Designing a minibinder against RecX

The site on RecX, a regulatory protein from Flavobacteriia, poses a mixed chemical problem. Across a mostly helical surface, aromatic and aliphatic side chains sit beside charged and polar ones, so a binder has to cover greasy patches while giving their neighbours partners in place of water.

The target sequence: MDKIYDLDIARNTIKKFCAYQERSQKQVRERLQKMGLIEDAINLLISECIQENYLNEERFARAFVRGKHKIKKWGRKRLELELKKHEVSDYVMRKAMSEIDDDSYDDQLQELAEKRWNSVTEPNRFKKGKKVVDYLLRRGYESSAVWEVVHSFINQSPESDE

The starting binder, 68 residues long: QPPPFSSEDLYELFVLLYLMDFIKKNADDDDDDIAGEADKEIIKKYRKKFSHYSDKELRAMLAAAMAQ

Predicted complex (target, then binder):
Amino acid sequence: MDKIYDLDIARNTIKKFCAYQERSQKQVRERLQKMGLIEDAINLLISECIQENYLNEERFARAFVRGKHKIKKWGRKRLELELKKHEVSDYVMRKAMSEIDDDSYDDQLQELAEKRWNSVTEPNRFKKGKKVVDYLLRRGYESSAVWEVVHSFINQSPESDE
Amino acid sequence: QPPPFSSEDLYELFVLLYLMDFIKKNADDDDDDIAGEADKEIIKKYRKKFSHYSDKELRAMLAAAMAQ
């Protein structure tokens, strides 16, 4: 009996949930389903949250991209993949991805590549480079950009390192 | 004595072999978000550059460089 049977209690609970942080419509729907609400009540409360500006897909998606890019250092491919799990529209996706400043993104990739290169213990430059490239691609950075930033690390001669 | 690969040649060989393995791995996963058109163009370019060597020879050359 941990379901919510009173619509007014559910309404208050879901509005507090949205007020705490930005939520996707999918997150709100899943929360309402866990309360045990029928579909008509879920749709009603989602509509109310949208109308009262508790819930905004674009606002959520923009905050998601800013936060994950800044804190998790995710590249565009990973940001898009993870944001797609929230089932946002293509329009909302494009707006959210516009939060990324291209120069800042390139600087972050360069810093992340250098930091990872310096932390990997591997004497062979190609084996070391593989570990760095694997890491950057997993974080969702574009292949061409990754190869551009690691070029100087891998292609160093011993004389260049002096 | 064949001319040694330059540092840039070895880098390009490394990129080629890495991307060939990356595309093969992801093609088996049947995922739409894997290798982009740019990766395939890089492979095409470097295969042309190294066209006088077999894939086996190229892998042996990189393996020798990685052993040093």

All structures and outcomes here are computed predictions, and none has been measured. The binder meets the target with three helices. Each step alters the current lead, which at first is the starting design.

Step 1. The change is E8L, and the result is predicted to bind far more loosely than the current lead. In the binder's first helix, E8 hydrogen-bonds to target H151 and N155. Leucine's side chain cannot make such bonds, which may explain why the variant finds no reliable docking position.

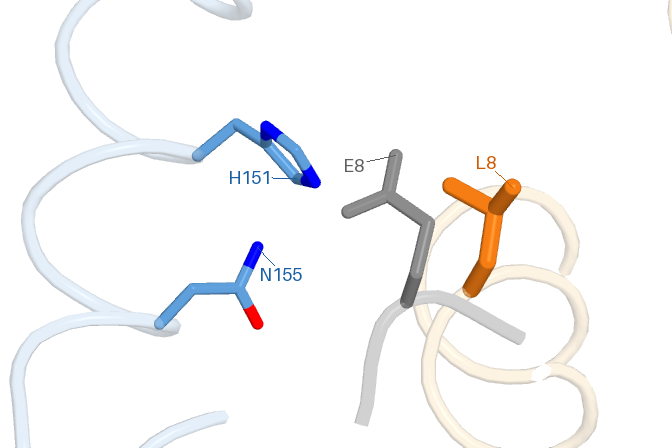
E8L beside target H151 and N155, with the old side chain in gray, the new one in orange and target residues in blue, as in all close-ups. Throughout, dashed lines are the polar contacts of just the one model drawn; the text goes by what most predictions agree on, which may be fewer bonds.

Step 2. With D33V in place, the binder is predicted to roughly match the current lead. Loop residue D33 only grazes target K77, and valine makes no lasting contact. The charge seems to matter little here, and D33 stays.

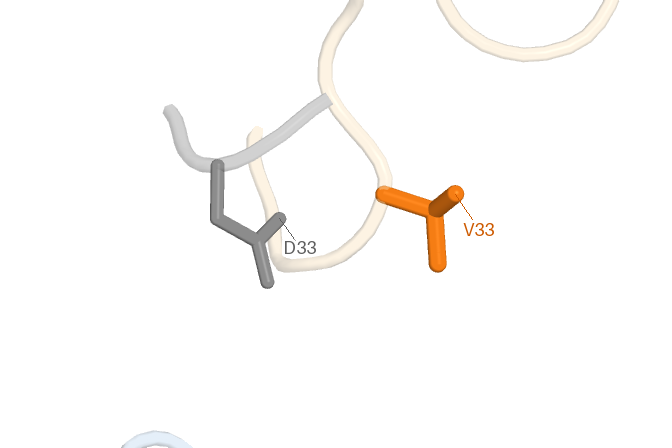
D33V, with the old binder laid onto the new pose and no target residue close enough to draw.

Step 3. E8D likely makes a poorer binder than the current lead. Aspartate keeps the negative charge but is one carbon shorter, and the modelled pose becomes uncertain. It may be unable to reach target H151 and N155 as glutamate does.

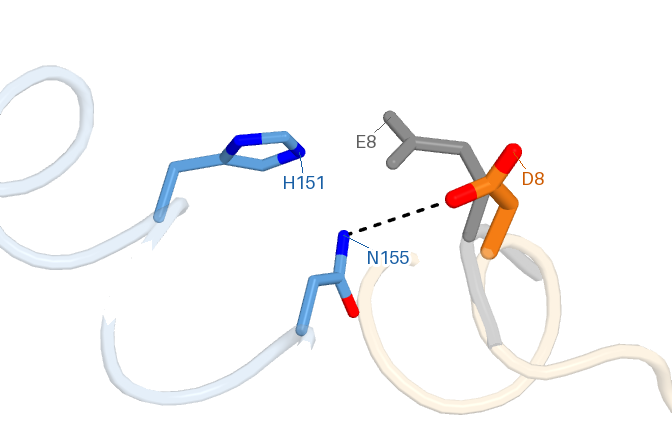
E8D with target H151 and N155.

Step 4. Y11H and L19Y together are predicted to fall far below the current lead. In the first helix, Y11 lies against target W147, H151, I154 and N155 and hydrogen-bonds to the W147 backbone, while L19 only brushes S143 and W147. The variant has no dependable pose. Y11 has more to lose, but this pair cannot separate the two effects.

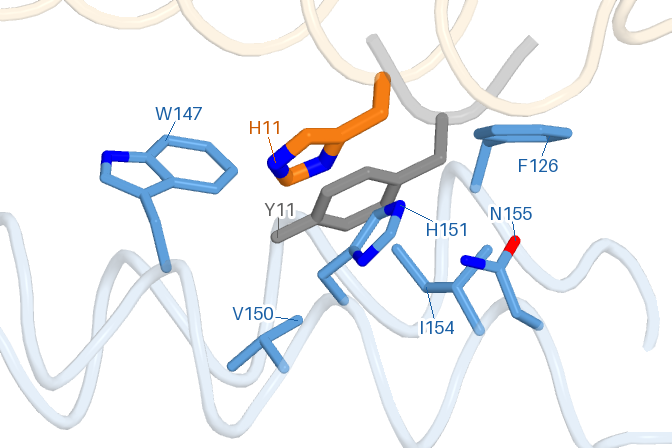
Y11H among target F126, W147, V150, H151, I154 and N155.

Step 5. L10W is expected to strengthen binding. Both the old leucine and the new tryptophan rest against target F126 from the first helix. The partner is the same, but the broad indole ring plausibly covers more of the phenyl ring. This variant becomes the current lead.

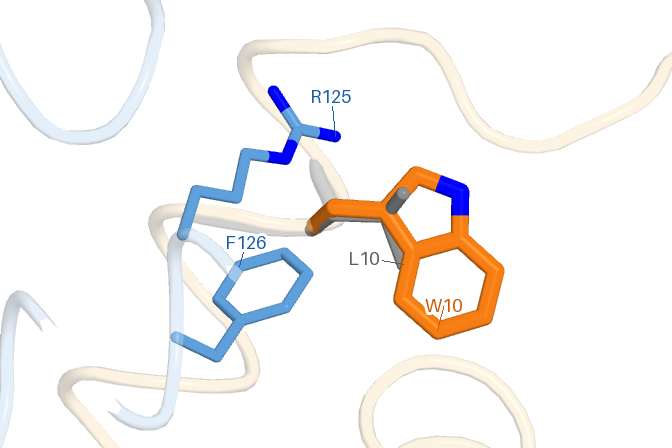
L10W beside target R125 and F126.

Step 6. Next is E8Q, which gives a much looser predicted binder than the current lead. Glutamine keeps a hydrogen bond to target N155 but loses glutamate's bonding and packing with H151, and binder A65 slips off target F126. Taken with leucine and aspartate, this suggests that position 8 needs both glutamate's length and its carboxylate.

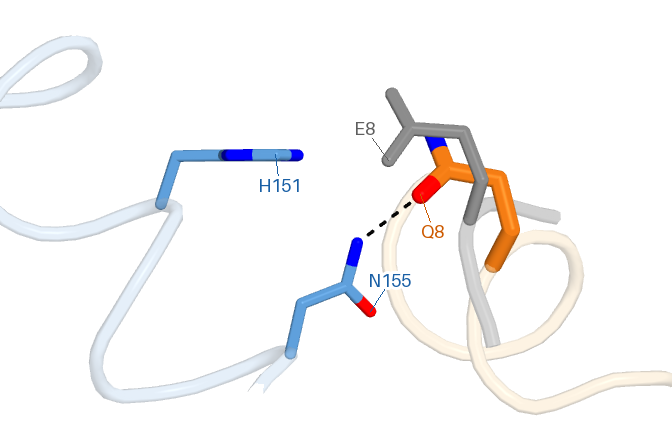
E8Q with target H151 and N155.

Step 7. With V15R and I34D in place, the binder is predicted to outperform the current lead. Arginine in the first helix leans on target W147, as valine did, while position 34 in the second helix has no persistent contact before or after. Arginine can lay its charged group over an indole, and aspartate may suit the lysine-rich target, but neither change is tested alone. Both carry forward into the new lead.

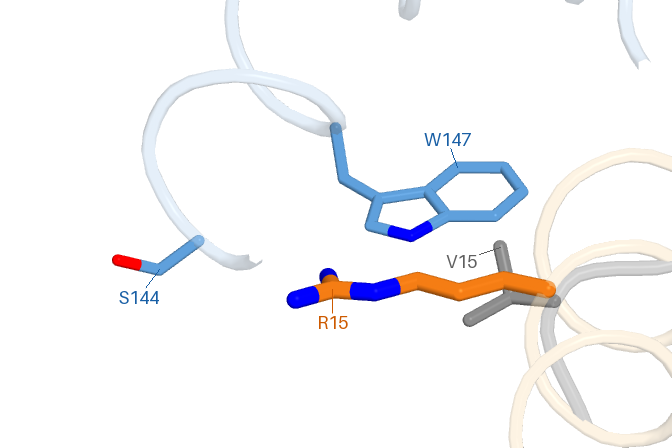
V15R beside target S144 and W147.

Step 8. A65L likely yields a weaker binder than the current lead. In the third helix, either residue touches target F126 and hydrogen-bonds through its backbone to N124. With leucine, however, binder L62 loses F126 and binder Y11 loses I154. The extra bulk may wedge the surfaces apart.

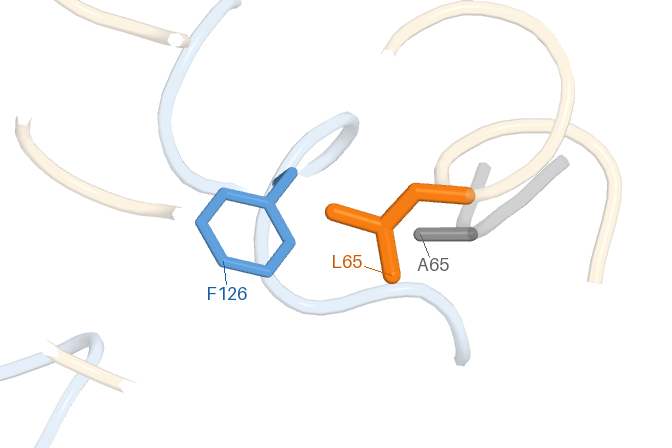
A65L against target F126.

Step 9. Y11F with L17V is predicted to perform about as well as the current lead. Phenylalanine gives up the hydrogen bond to the target's W147 backbone but still nestles against W147, H151 and I154. Position 17, also in the first helix, has no regular contact either way. The ring at 11 appears to matter more than its hydroxyl. Neither change is kept.

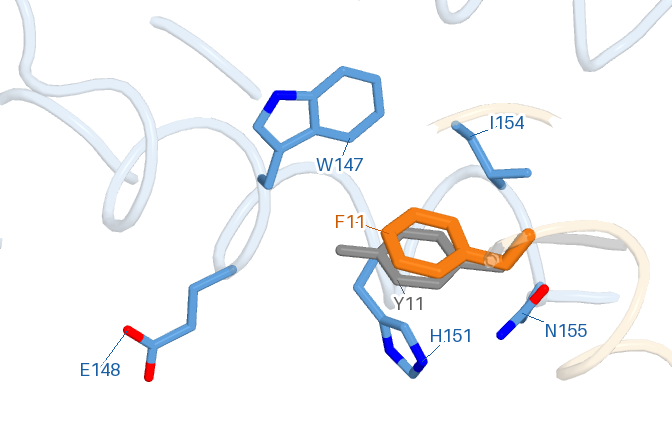
Y11F among target W147, E148, H151, I154 and N155.

Step 10. Pairing Y11F with L62Y is expected to weaken binding. F11 behaves as before, but in the third helix Y62 only skims target F126, where leucine sat snugly. Binder A65 also loses F126, and the backbone hydrogen bond of binder M66 shifts from target N124 to K127. Since Y11F seemed tolerated in step 9, the bulky tyrosine is the likelier cause.

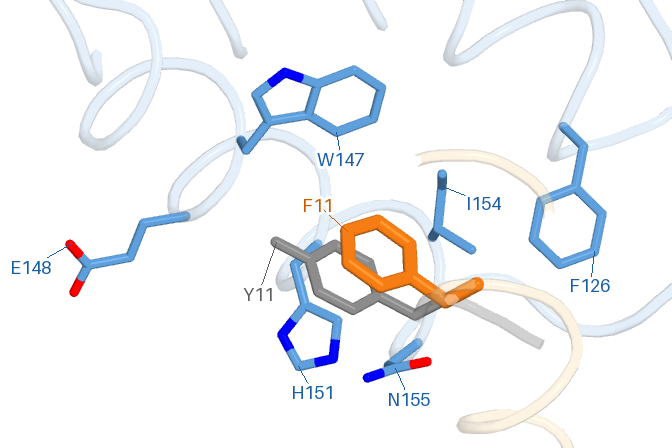
Y11F with target F126, W147, E148, H151, I154 and N155.

Step 11. The changes are S7Q and W10K, and the result is predicted to bind far more loosely than the current lead. In the first helix, S7 hardly meets the target, whereas Q7 hydrogen-bonds to R125 and the I154 backbone and rests on N155. K10 still touches target F126, but binder L62 no longer does. Swapping a broad ring for a thin, charged chain may cost more than the new bonds repay, though the effects are not separated.

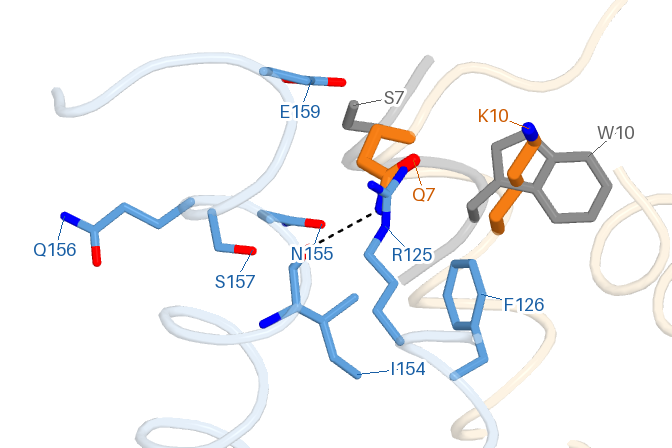
S7Q and W10K near target R125, F126, I154, N155, Q156, S157 and E159.

Step 12. With Y11M and L62H in place, the binder falls far short of the current lead in the prediction, and its placement is unreliable. Methionine removes the ring that lay against target W147, H151 and I154, while histidine puts a polar group where leucine met F126. Either could be responsible.

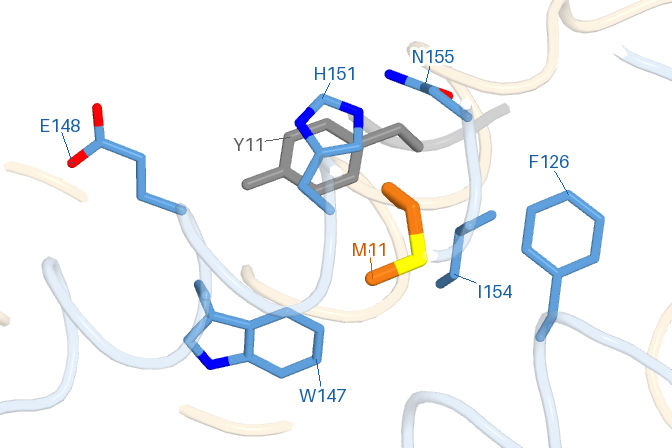
Y11M with target F126, W147, E148, H151, I154 and N155.

Step 13. D39Y likely makes a far poorer binder than the current lead. From the second helix, D39 hydrogen-bonds to target S143, a job well suited to a compact carboxylate. Tyrosine is neutral and much larger, so it may both break that bond and crowd the site. No convincing pose emerges.

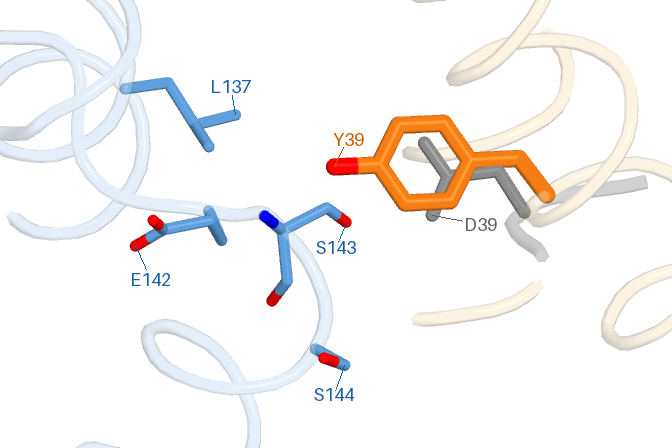
D39Y laid onto the earlier design's pose, near target L137, E142, S143 and S144.

Step 14. L62A is predicted to underperform the current lead by a wide margin, with no trustworthy pose. Alanine is probably too short to take over leucine's contact with target F126. Alongside the tyrosine and histidine variants, this points to a need for a medium-sized, nonpolar side chain.

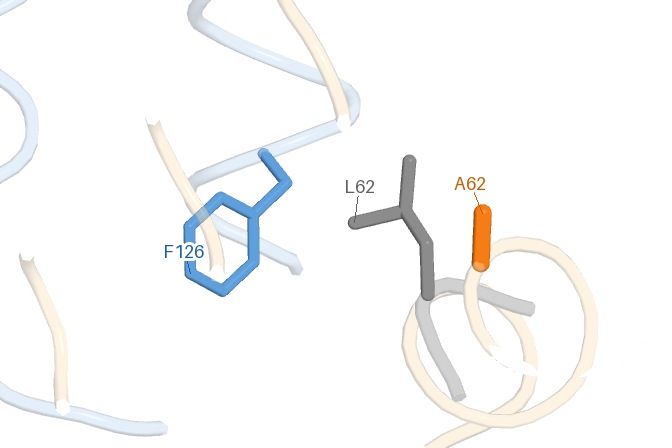
L62A beside target F126.

Step 15. A67S is expected to leave binding essentially unchanged. Near the end of the third helix, alanine and serine both make only glancing contact with target N124. The hydroxyl has no evident job, and A67 stays.

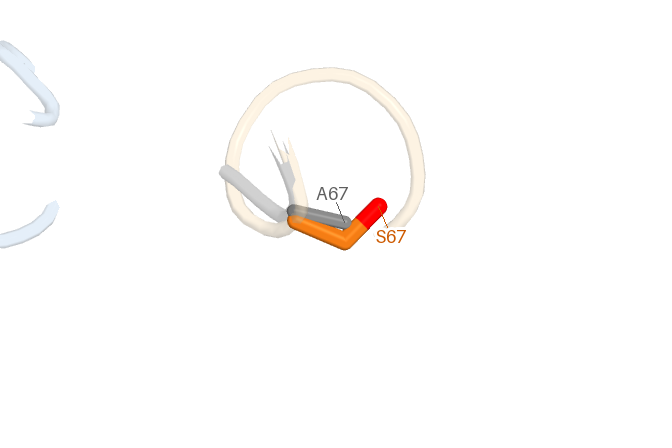
A67S, with no target residue close enough to draw.

Step 16. Y11Q and D39E together give a much looser predicted binder than the current lead, with no settled pose. Glutamine removes the ring facing target W147, H151 and I154, and glutamate lengthens the side chain that bonded to S143. The result cannot tell us whether E39 alone would be tolerated.

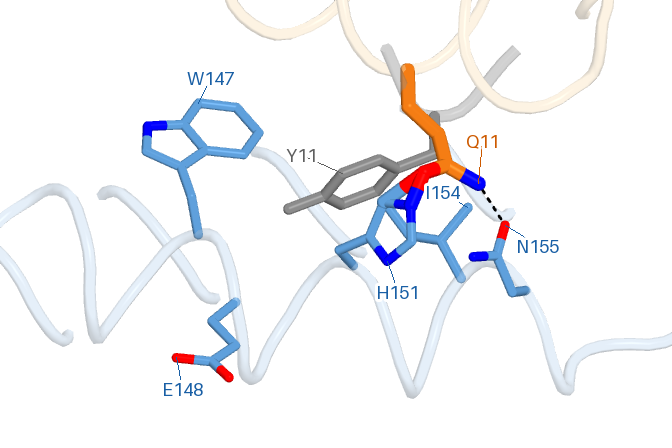
Y11Q among target W147, E148, H151, I154 and N155.

Step 17. With only Y11H in place, the binder is predicted to fall far below the current lead. Tyrosine's contacts with target W147, H151 and I154 give way to an uncertain pose, so this change is damaging even without L19Y. Histidine is aromatic, but probably too small and polar for a spot that accepts phenylalanine.

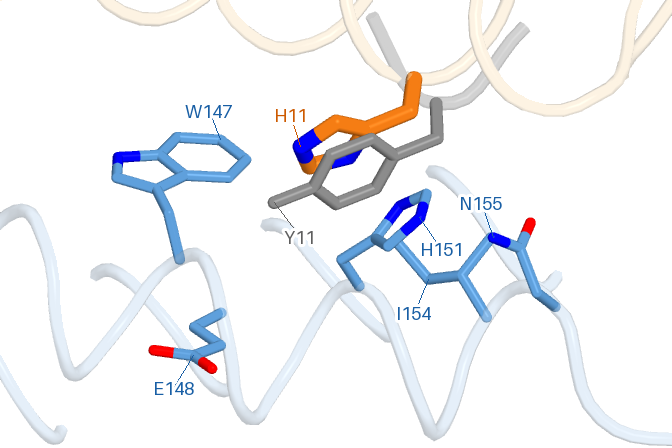
Y11H among target W147, E148, H151, I154 and N155.

Step 18. F14M with F22L likely makes a poorer binder than the current lead. In the first helix, F14 spans target F126, G129, K130, W147 and I154, while methionine keeps only F126 and W147. L22 loses the contact that F22 made with target L137. Binder S7 gains a hydrogen bond to R125, but E8 loses its bond to N155, Y11 leaves I154 and L62 leaves F126. The smaller side chains seem to loosen the whole interface, though their shares are unknown.

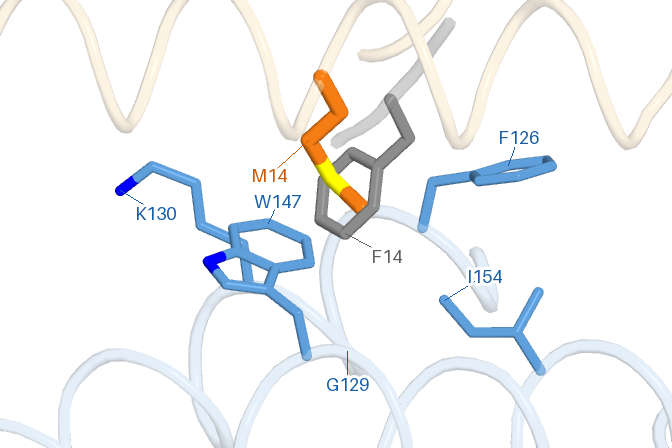
F14M among target F126, G129, K130, W147 and I154.

The best design overall is the lead from step 7, carrying L10W, V15R and I34D. It is predicted to bind far better than the starting design, with a confidently modelled interface.

Its sequence: QPPPFSSEDWYELFRLLYLMDFIKKNADDDDDDDAGEADKEIIKKYRKKFSHYSDKELRAMLAAAMAQ

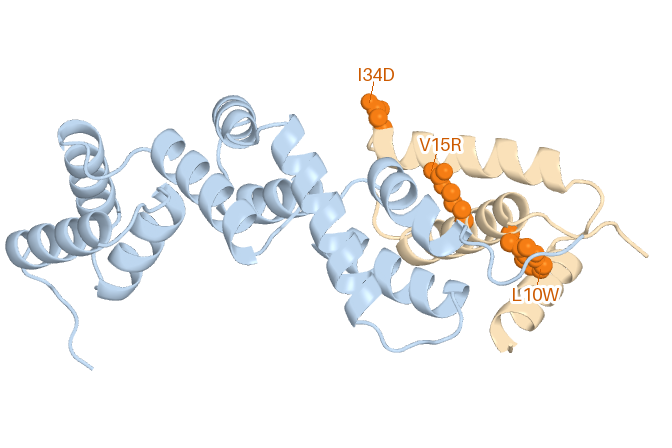
The final complex, with the target in pale blue, the binder in pale orange and side chains that differ from the start as orange spheres.

So what does this target want? The predictions favor close, nonpolar coverage of its F126 and W147. Around F126, that means a broad ring at binder position 10, leucine at 62 and a small alanine at 65, with M66 alongside and the backbones of 65 and 66 bonding to target N124. Around W147, it means tyrosine, or probably phenylalanine, at 11, with F14 bridging across to F126. R15 also rests on W147, though it shares its predicted gain with D34. Binder F22 covers target L137, and Y18, never varied, lies along K130, V133, L137 and W147 while bonding to D134.

For the polar contacts, the predictions favor glutamate at binder position 8, facing target H151 and N155, and aspartate at 39, facing S143. They argue against shortening or neutralizing E8, putting histidine at 11, shrinking L62, adding bulk at 39 or 65, and trimming F14 and F22 together. Peripheral positions 33 and 67 appear more forgiving, but the changes tried there bring no predicted gain.